The target is a DUF177 domain-containing protein from Campylobacterota, possibly just one domain of it: MKIAFDKVGSTAKPIELSSEGITLEGTLKKSGYHQVTLDAHMSGSIELDCDRCGDTYNYDVDNELQLRLSDIVSEDKDDLDIIEFLDGEIDLSYILQSEINTFKNAYNYCSKCVDSDEDFEVEY

The starting binder is a nanobody, numbered sequentially along its chain rather than by an antibody scheme: QVQLQESGGGLVQSGGSLRLSCAASRNLRDYLSIGWYRQAPGNQRELVASILINGATRYVDSVKGRFTISRDIAENTVYLQMNSLNPEDTAVYYCKGLLARLLRRREYWGKGTQVTVSS

Folding the sequences together gives this model.
Amino acid sequence: MKIAFDKVGSTAKPIELSSEGITLEGTLKKSGYHQVTLDAHMSGSIELDCDRCGDTYNYDVDNELQLRLSDIVSEDKDDLDIIEFLDGEIDLSYILQSEINTFKNAYNYCSKCVDSDEDFEVEY
Amino acid sequence: QVQLQESGGGLVQSGGSLRLSCAASRNLRDYLSIGWYRQAPGNQRELVASILINGATRYVDSVKGRFTISRDIAENTVYLQMNSLNPEDTAVYYCKGLLARLLRRREYWGKGTQVTVSS
Repeated sequence: MKIAFDKVGSTAKPIELSSEGITLEGTLKKSGYHQVTLDAHMSGSIELDCDRCGDTYNYDVDNELQLRLSDIVSEDKDDLDIIEFLDGEIDLSYILQSEINTFKNAYNYCSKCVDSDEDFEVEY
Repeated sequence: QVQLQESGGGLVQSGGSLRLSCAASRNLRDYLSIGWYRQAPGNQRELVASILINGATRYVDSVKGRFTISRDIAENTVYLQMNSLNPEDTAVYYCKGLLARLLRRREYWGKGTQVTVSS
């Protein structure tokens, strides 16, 4: 689901979409120069696989998602809640799928398997 | 914007107990993981204990059975209960939070709180 930036006005535009058992529901609203705010709630349950033991387990999602969407390059590179769509289209399917994949990367270990893991950090 | 603030460190006798607190400025459910690391003089910073976003906990072997990590979602606070302390637990203890949005990740660290265990 894609929505052009210039079709989002000052009146809140309702959105709803689902993927992999997770629903993203909320609004888009123009909130500034080249800026649209997504104010949404993610809810549902996804099945994850533990990387250590291979067992499946369910994760219940119940999270607020507030993003500032921009169709130009943002000056604040460190704000995780600013998302750029430089082609001028808000890709809601990309947002939802990317958040689901974020959870999948965060839940690769079930509670019985998280012992003695290292640091690993290399993140950037 | 994202801040983690530790408290509860201090000087304690061997065999004693301390409880550390980490106050987060952001909803704890936004963290993929949050927990405690420590650094003794001359050593690298090492994991002590952490809580994953689903509530699962992990501990380094040297503290299992002695330390307990917990969180209070309503207060946005993570705790480390440290029992049966020994001098080798002397270190600066840091709170670390891992945030992610759309596969981008950032680590955030507190300034640390000193724990000193006298023999």

At the site, the nanobody's CDR3 loop lies against a target helix that includes Ile95, Ser98, Glu99 and Thr102, and reaches a target loop around Leu80 and Asp81. CDR1 also meets that aspartate, while CDR2 rests on the target's aromatic Tyr59, Phe103 and Tyr107. All structures here are computed, and the effect of each replacement is inferred from the predicted interface, not measured. Each candidate is made from the best design so far, called the template.

## Candidate 1: p.Leu102Arg

With p.Leu102Arg in CDR3, predicted binding is far weaker. The leucine sits among target Ile83, Tyr94, Ile95, Ser98 and Glu99, whereas the arginine variant cannot be placed reliably on the target. A long, charged side chain probably suits this largely hydrophobic patch poorly. The template keeps Leu102.

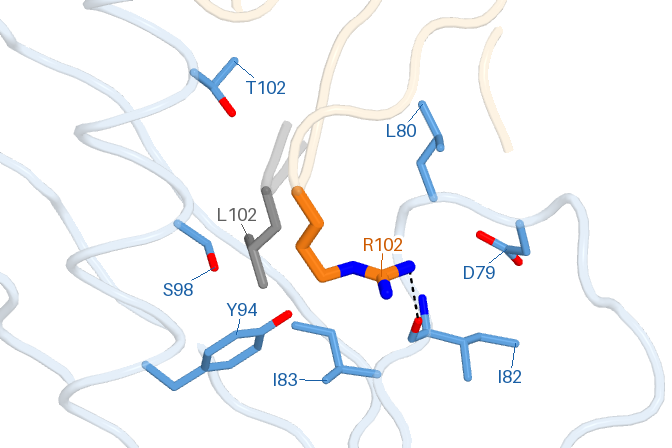
The p.Leu102Arg site, with the old side chain in gray, the new one in orange and target residues, including Ile83, Tyr94 and Ser98, in blue. In every panel, a dashed line is a polar contact in that particular model; the text follows the consensus of the predictions, so the two can differ.

## Candidate 2: p.Arg104Trp

The CDR3 replacement p.Arg104Trp is predicted to diminish binding sharply. Arginine hydrogen-bonds to the backbone of target Leu80 and Ile82 and leans against Leu80. With tryptophan, no dependable arrangement of the complex emerges. A rigid ring is presumably a poor substitute for a flexible hydrogen-bond donor, and the arginine stays.

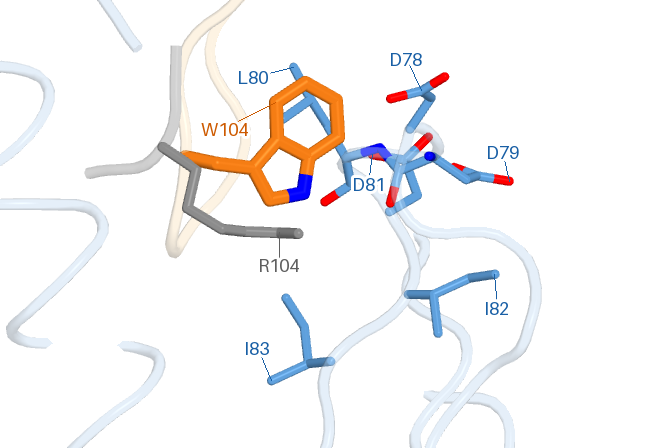
The p.Arg104Trp variant laid onto the template's pose, beside target Leu80, Asp81 and Ile82.

## Candidate 3: p.Ile53Pro

In CDR2, p.Ile53Pro has a negative predicted effect. Isoleucine lies against the rings of target Tyr59, Phe103 and Tyr107, but proline only grazes Tyr59. The likely cost is lost hydrophobic contact, perhaps compounded by proline's constraint on the backbone. The template is unchanged.

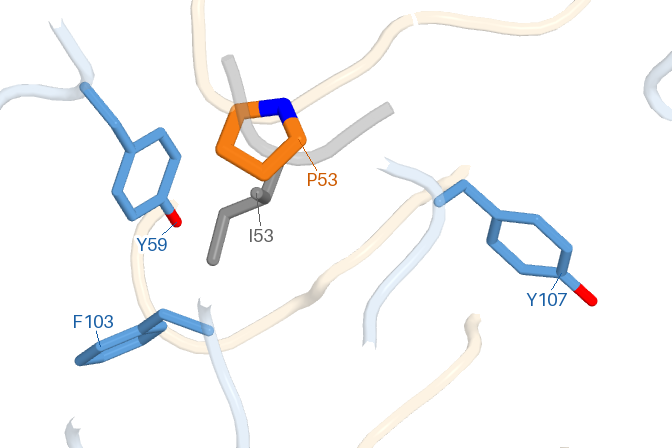
The p.Ile53Pro site with target Tyr59, Phe103 and Tyr107.

## Candidate 4: p.Ile53Phe

The candidate carrying p.Ile53Phe is predicted to bind much more tightly and becomes the template. Phenylalanine keeps contact with target Tyr59 and Phe103, gives up Tyr107, and reaches Leu48, Ala106 and Asn108. Nearby, binder Leu52 now meets target Asn108, and binder Asn54 hydrogen-bonds to target Tyr57. The trend from proline through isoleucine to phenylalanine suggests that this aromatic patch rewards a large nonpolar side chain.

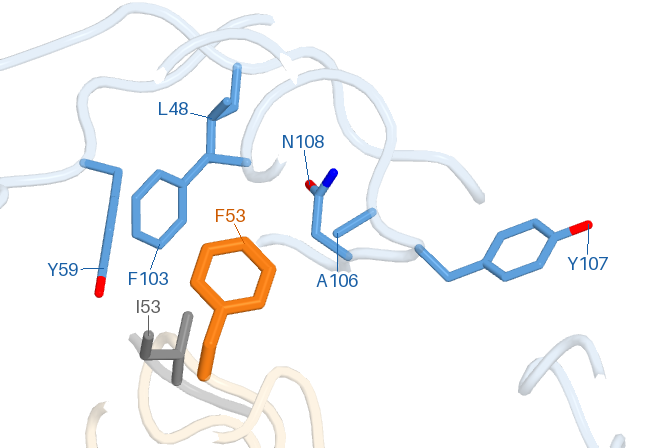
The p.Ile53Phe site among target Leu48, Tyr59, Phe103, Ala106, Tyr107 and Asn108.

## Candidate 5: p.Arg105Thr

The modelled interaction gets stronger with p.Arg105Thr in CDR3, so it joins Phe53 in the template. Arginine donates a hydrogen bond to the backbone of target Asn105, while threonine merely brushes target Leu80. These contacts do not explain the gain. One possibility is that the loop settles more easily without a long, charged side chain in an already arginine-rich stretch.

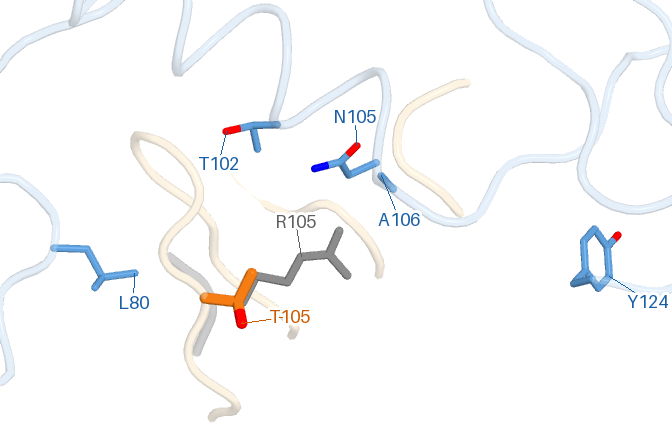
The p.Arg105Thr site with target Leu80, Asn105 and Tyr124.

## Candidate 6: p.Tyr31Phe

Predicted binding is about the same after p.Tyr31Phe in CDR1. Neither ring makes a lasting contact with the target, so removing the hydroxyl probably takes nothing from the interface. The template retains Tyr31.

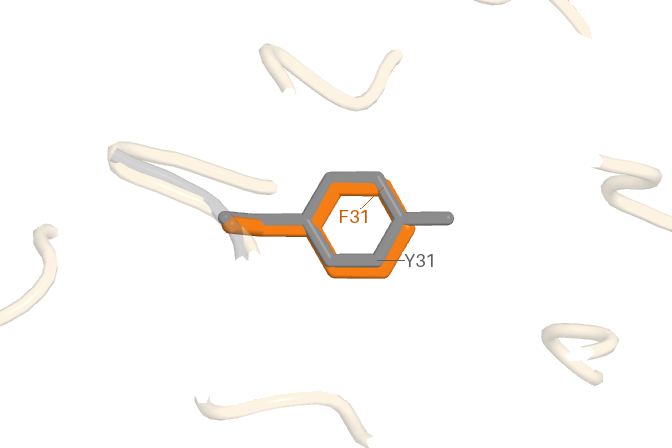
The p.Tyr31Phe site, with no target residue near enough to be drawn.

## Candidate 7: p.Arg58Gly

The CDR2 replacement p.Arg58Gly is predicted to boost binding and is carried forward. In the template, arginine rests against target Tyr109. Glycine instead forms a backbone hydrogen bond with that residue, as does binder Thr57, and binder Ala56 comes to lie against it. Removing the side chain seems to let this stretch of main chain approach the target loop more closely.

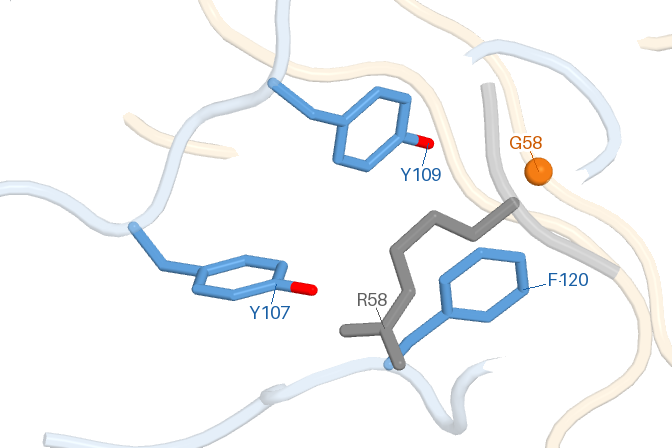
The p.Arg58Gly site with target Tyr107, Tyr109 and Phe120.

## Candidate 8: p.Asn54Phe

With p.Asn54Phe in CDR2, the modelled interaction gets much weaker. Asparagine hydrogen-bonds to target Tyr57 and the backbone of Tyr109 while touching Tyr59. Phenylalanine cannot make those bonds and instead contacts target Leu48, Tyr59, Ala106 and Asn108, the surface that binder Phe53 uses in the template.

Binder Leu52 also loses contact with target Asn108 and Tyr109, and binder Arg29 loses its backbone hydrogen bond to target Asn63. The adjacent rings may be competing for the same patch, at the expense of well-placed polar bonds. Asn54 stays.

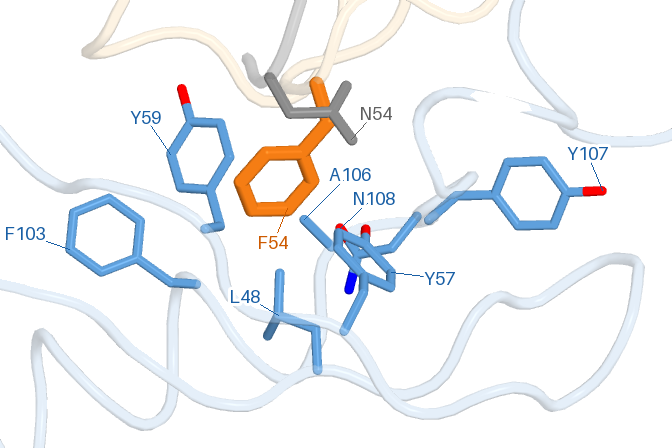
The p.Asn54Phe site with target Leu48, Tyr57, Tyr59, Ala106 and Asn108.

## Candidate 9: p.Leu103Phe

The predicted effect of p.Leu103Phe in CDR3 is strongly negative. Leucine lies on Ser98 and Asn101 of the target helix. Phenylalanine shifts to Asn101 and Thr102, preserving the backbone hydrogen bond to Thr102. So modest a change hardly explains the size of the drop, though a broad, flat ring may fit the helix surface less well. The replacement is dropped.

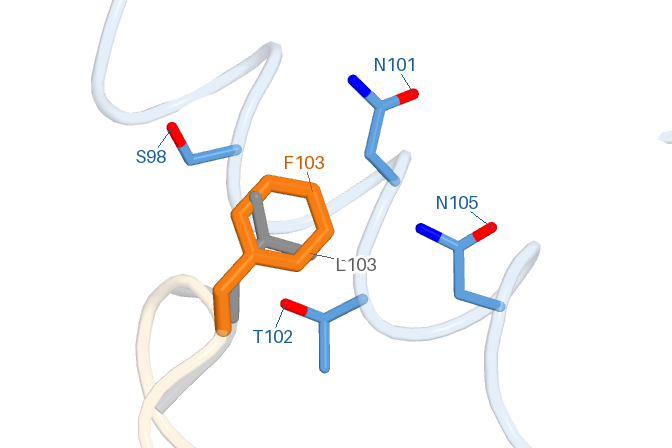
The p.Leu103Phe site with target Ser98, Asn101, Thr102 and Asn105.

## Candidate 10: p.Leu102Asn

Carrying p.Leu102Asn, the nanobody is predicted to bind far more weakly, and the template stands. Asparagine still touches target Ile83 and Ser98 and keeps the backbone hydrogen bond to Glu99, but it no longer packs against Ile95 or Glu99. Binder Leu103 also slips off target Ser98.

A new hydrogen bond from the asparagine to target Ser98 does not compensate, nor does a salt bridge between binder Lys96 and target Glu121. Together with the arginine result, this suggests that binder position 102 needs a hydrophobic side chain.

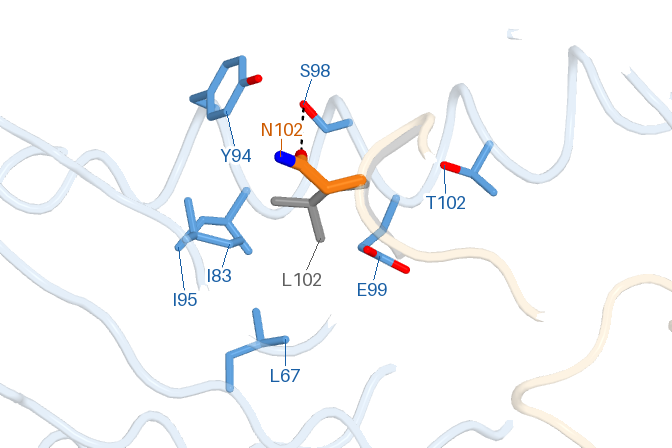
The p.Leu102Asn site with target Ile83, Ile95, Ser98 and Glu99.

## Candidate 11: p.Arg26Pro

In CDR1, p.Arg26Pro is predicted to diminish binding greatly. Arginine forms a salt bridge with target Asp81, whereas proline has no stable partner. Farther away, binder Gly58 loses its hydrogen bond to target Tyr109, and binder Leu103 trades target Ser98 for Thr102. The missing charge pair is a plausible cause, although proline may also reshape the loop. Arg26 is retained.

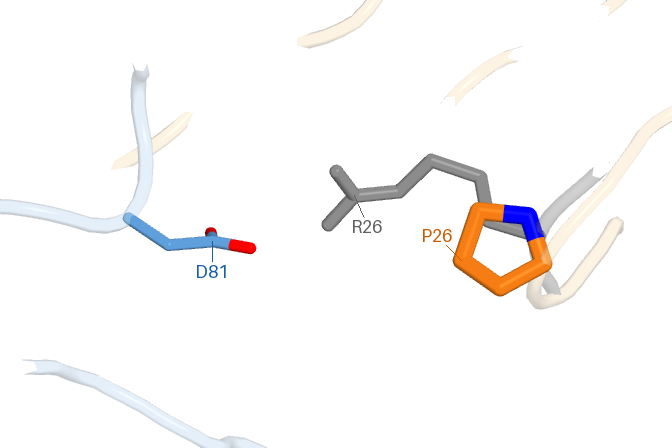
The p.Arg26Pro site with target Asp81.

## Candidate 12: p.Thr105Ile

The replacement p.Thr105Ile leaves predicted binding essentially unchanged. Where threonine skims target Leu80, isoleucine rests on target Tyr124, and binder Arg106 loses its salt bridge to target Asp78. These changes may offset each other. Since both compact side chains fare alike, the earlier gain here probably owes more to removing arginine than to any particular contact. The template keeps Thr105.

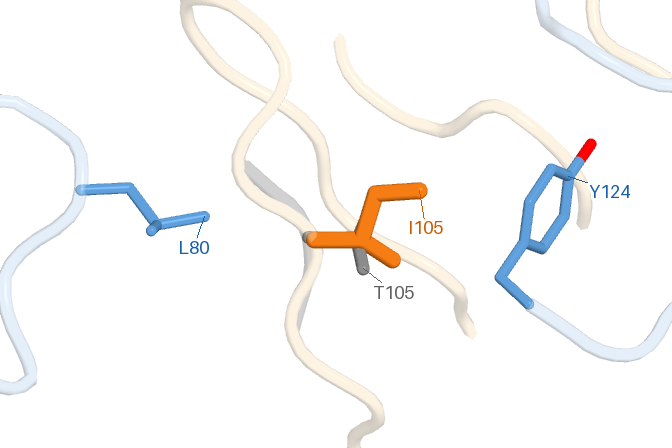
The p.Thr105Ile site with target Leu80 and Tyr124.

## Candidate 13: p.Arg104Ile

Predicted binding is weaker with p.Arg104Ile, which is not adopted. Isoleucine preserves the contact with target Leu80, but its side chain cannot hydrogen-bond to the backbone of Leu80 and Ile82. Elsewhere, binder Arg29 picks up target Asp62, and binder Leu103 moves from target Ser98 to Thr102. With both tryptophan and isoleucine falling short, arginine's polar tip appears to supply something that nonpolar contact alone does not.

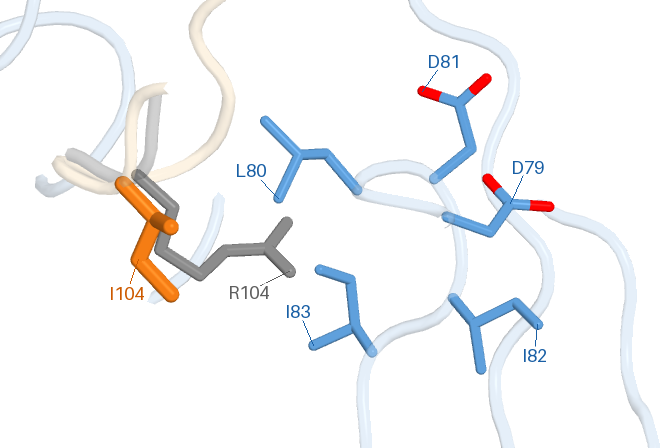
The p.Arg104Ile site with target Leu80, Asp81 and Ile82.

## Candidate 14: p.Arg106His

The modelled interaction holds roughly steady with p.Arg106His in CDR3. Arginine forms a salt bridge with target Asp78, hydrogen-bonds to the backbone of Lys77 and touches Leu80. Histidine simply lies against Asp78 and Leu80. The lost polar bonds evidently add little, perhaps because water competes for them. Arg106 remains in the template.

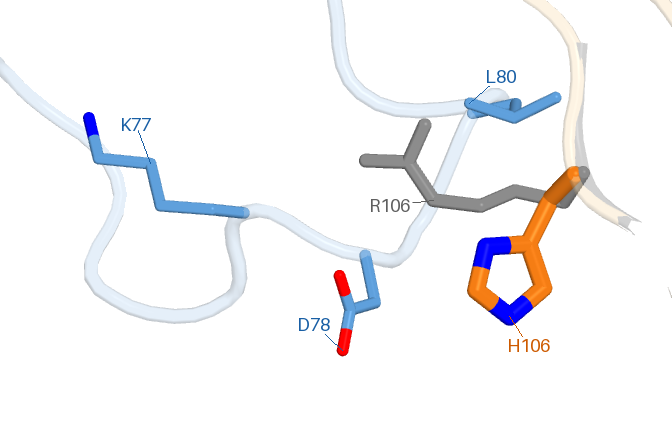
The p.Arg106His site with target Lys77, Asp78 and Leu80.

## Candidate 15: p.Ala56Ser

In CDR2, the predicted effect of p.Ala56Ser is about neutral. Serine keeps alanine's contact with target Tyr109 and adds a hydrogen bond to its backbone, while binder Leu103 loses touch with target Ser98. The new bond may only repay the cost of stripping water from the hydroxyl. The template keeps Ala56.

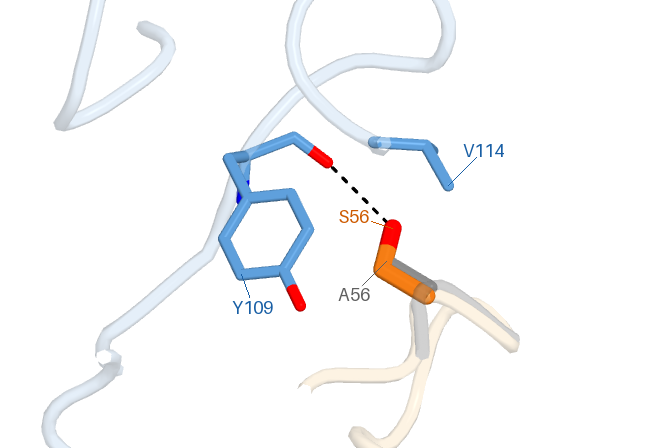
The p.Ala56Ser site with target Tyr109 and Val114.

## The final design

The best design overall is p.Ile53Phe + p.Arg58Gly + p.Arg105Thr, reached in candidate 7. Its interface is modelled with confidence, and it is predicted to bind much more tightly than the starting nanobody.

Its sequence is: QVQLQESGGGLVQSGGSLRLSCAASRNLRDYLSIGWYRQAPGNQRELVASILFNGATGYVDSVKGRFTISRDIAENTVYLQMNSLNPEDTAVYYCKGLLARLLRTREYWGKGTQVTVSS

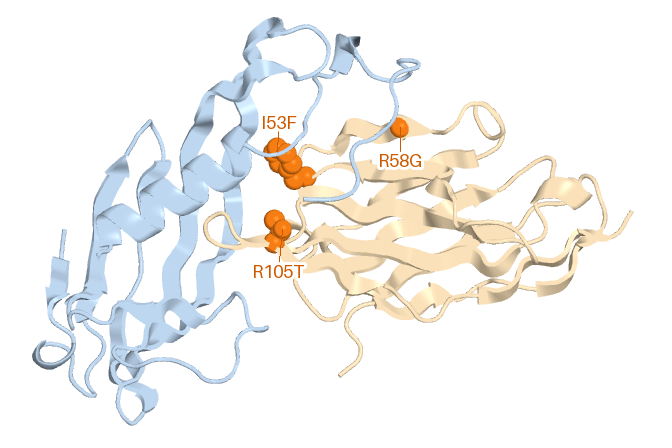
The whole final complex, with the target in pale blue, the binder in pale orange and side chains that differ from the start as orange spheres.

## What this target wants

In CDR2, the predictions favor a large aromatic side chain at position 53, against target Leu48, Tyr59 and Phe103. Beside it they favor a small hydrogen-bonding residue, Asn54, over another ring. Glycine at binder position 58 appears to help the main chain bond with target Tyr109.

Along the target helix, they favor the aliphatic side chains of binder Leu102 and Leu103. Around target Leu80 and Asp81, they favor binder Arg104 for backbone hydrogen bonds and Arg26 for a salt bridge. Binder position 105 does better with compact threonine or isoleucine than with arginine, while positions 31, 56 and 106 tolerate the replacements tried.

The binder changes that the predictions argue against are a polar or charged side chain at 102, phenylalanine at 54 or 103, a hydrophobic substitute at 104, and proline at 26 or 53.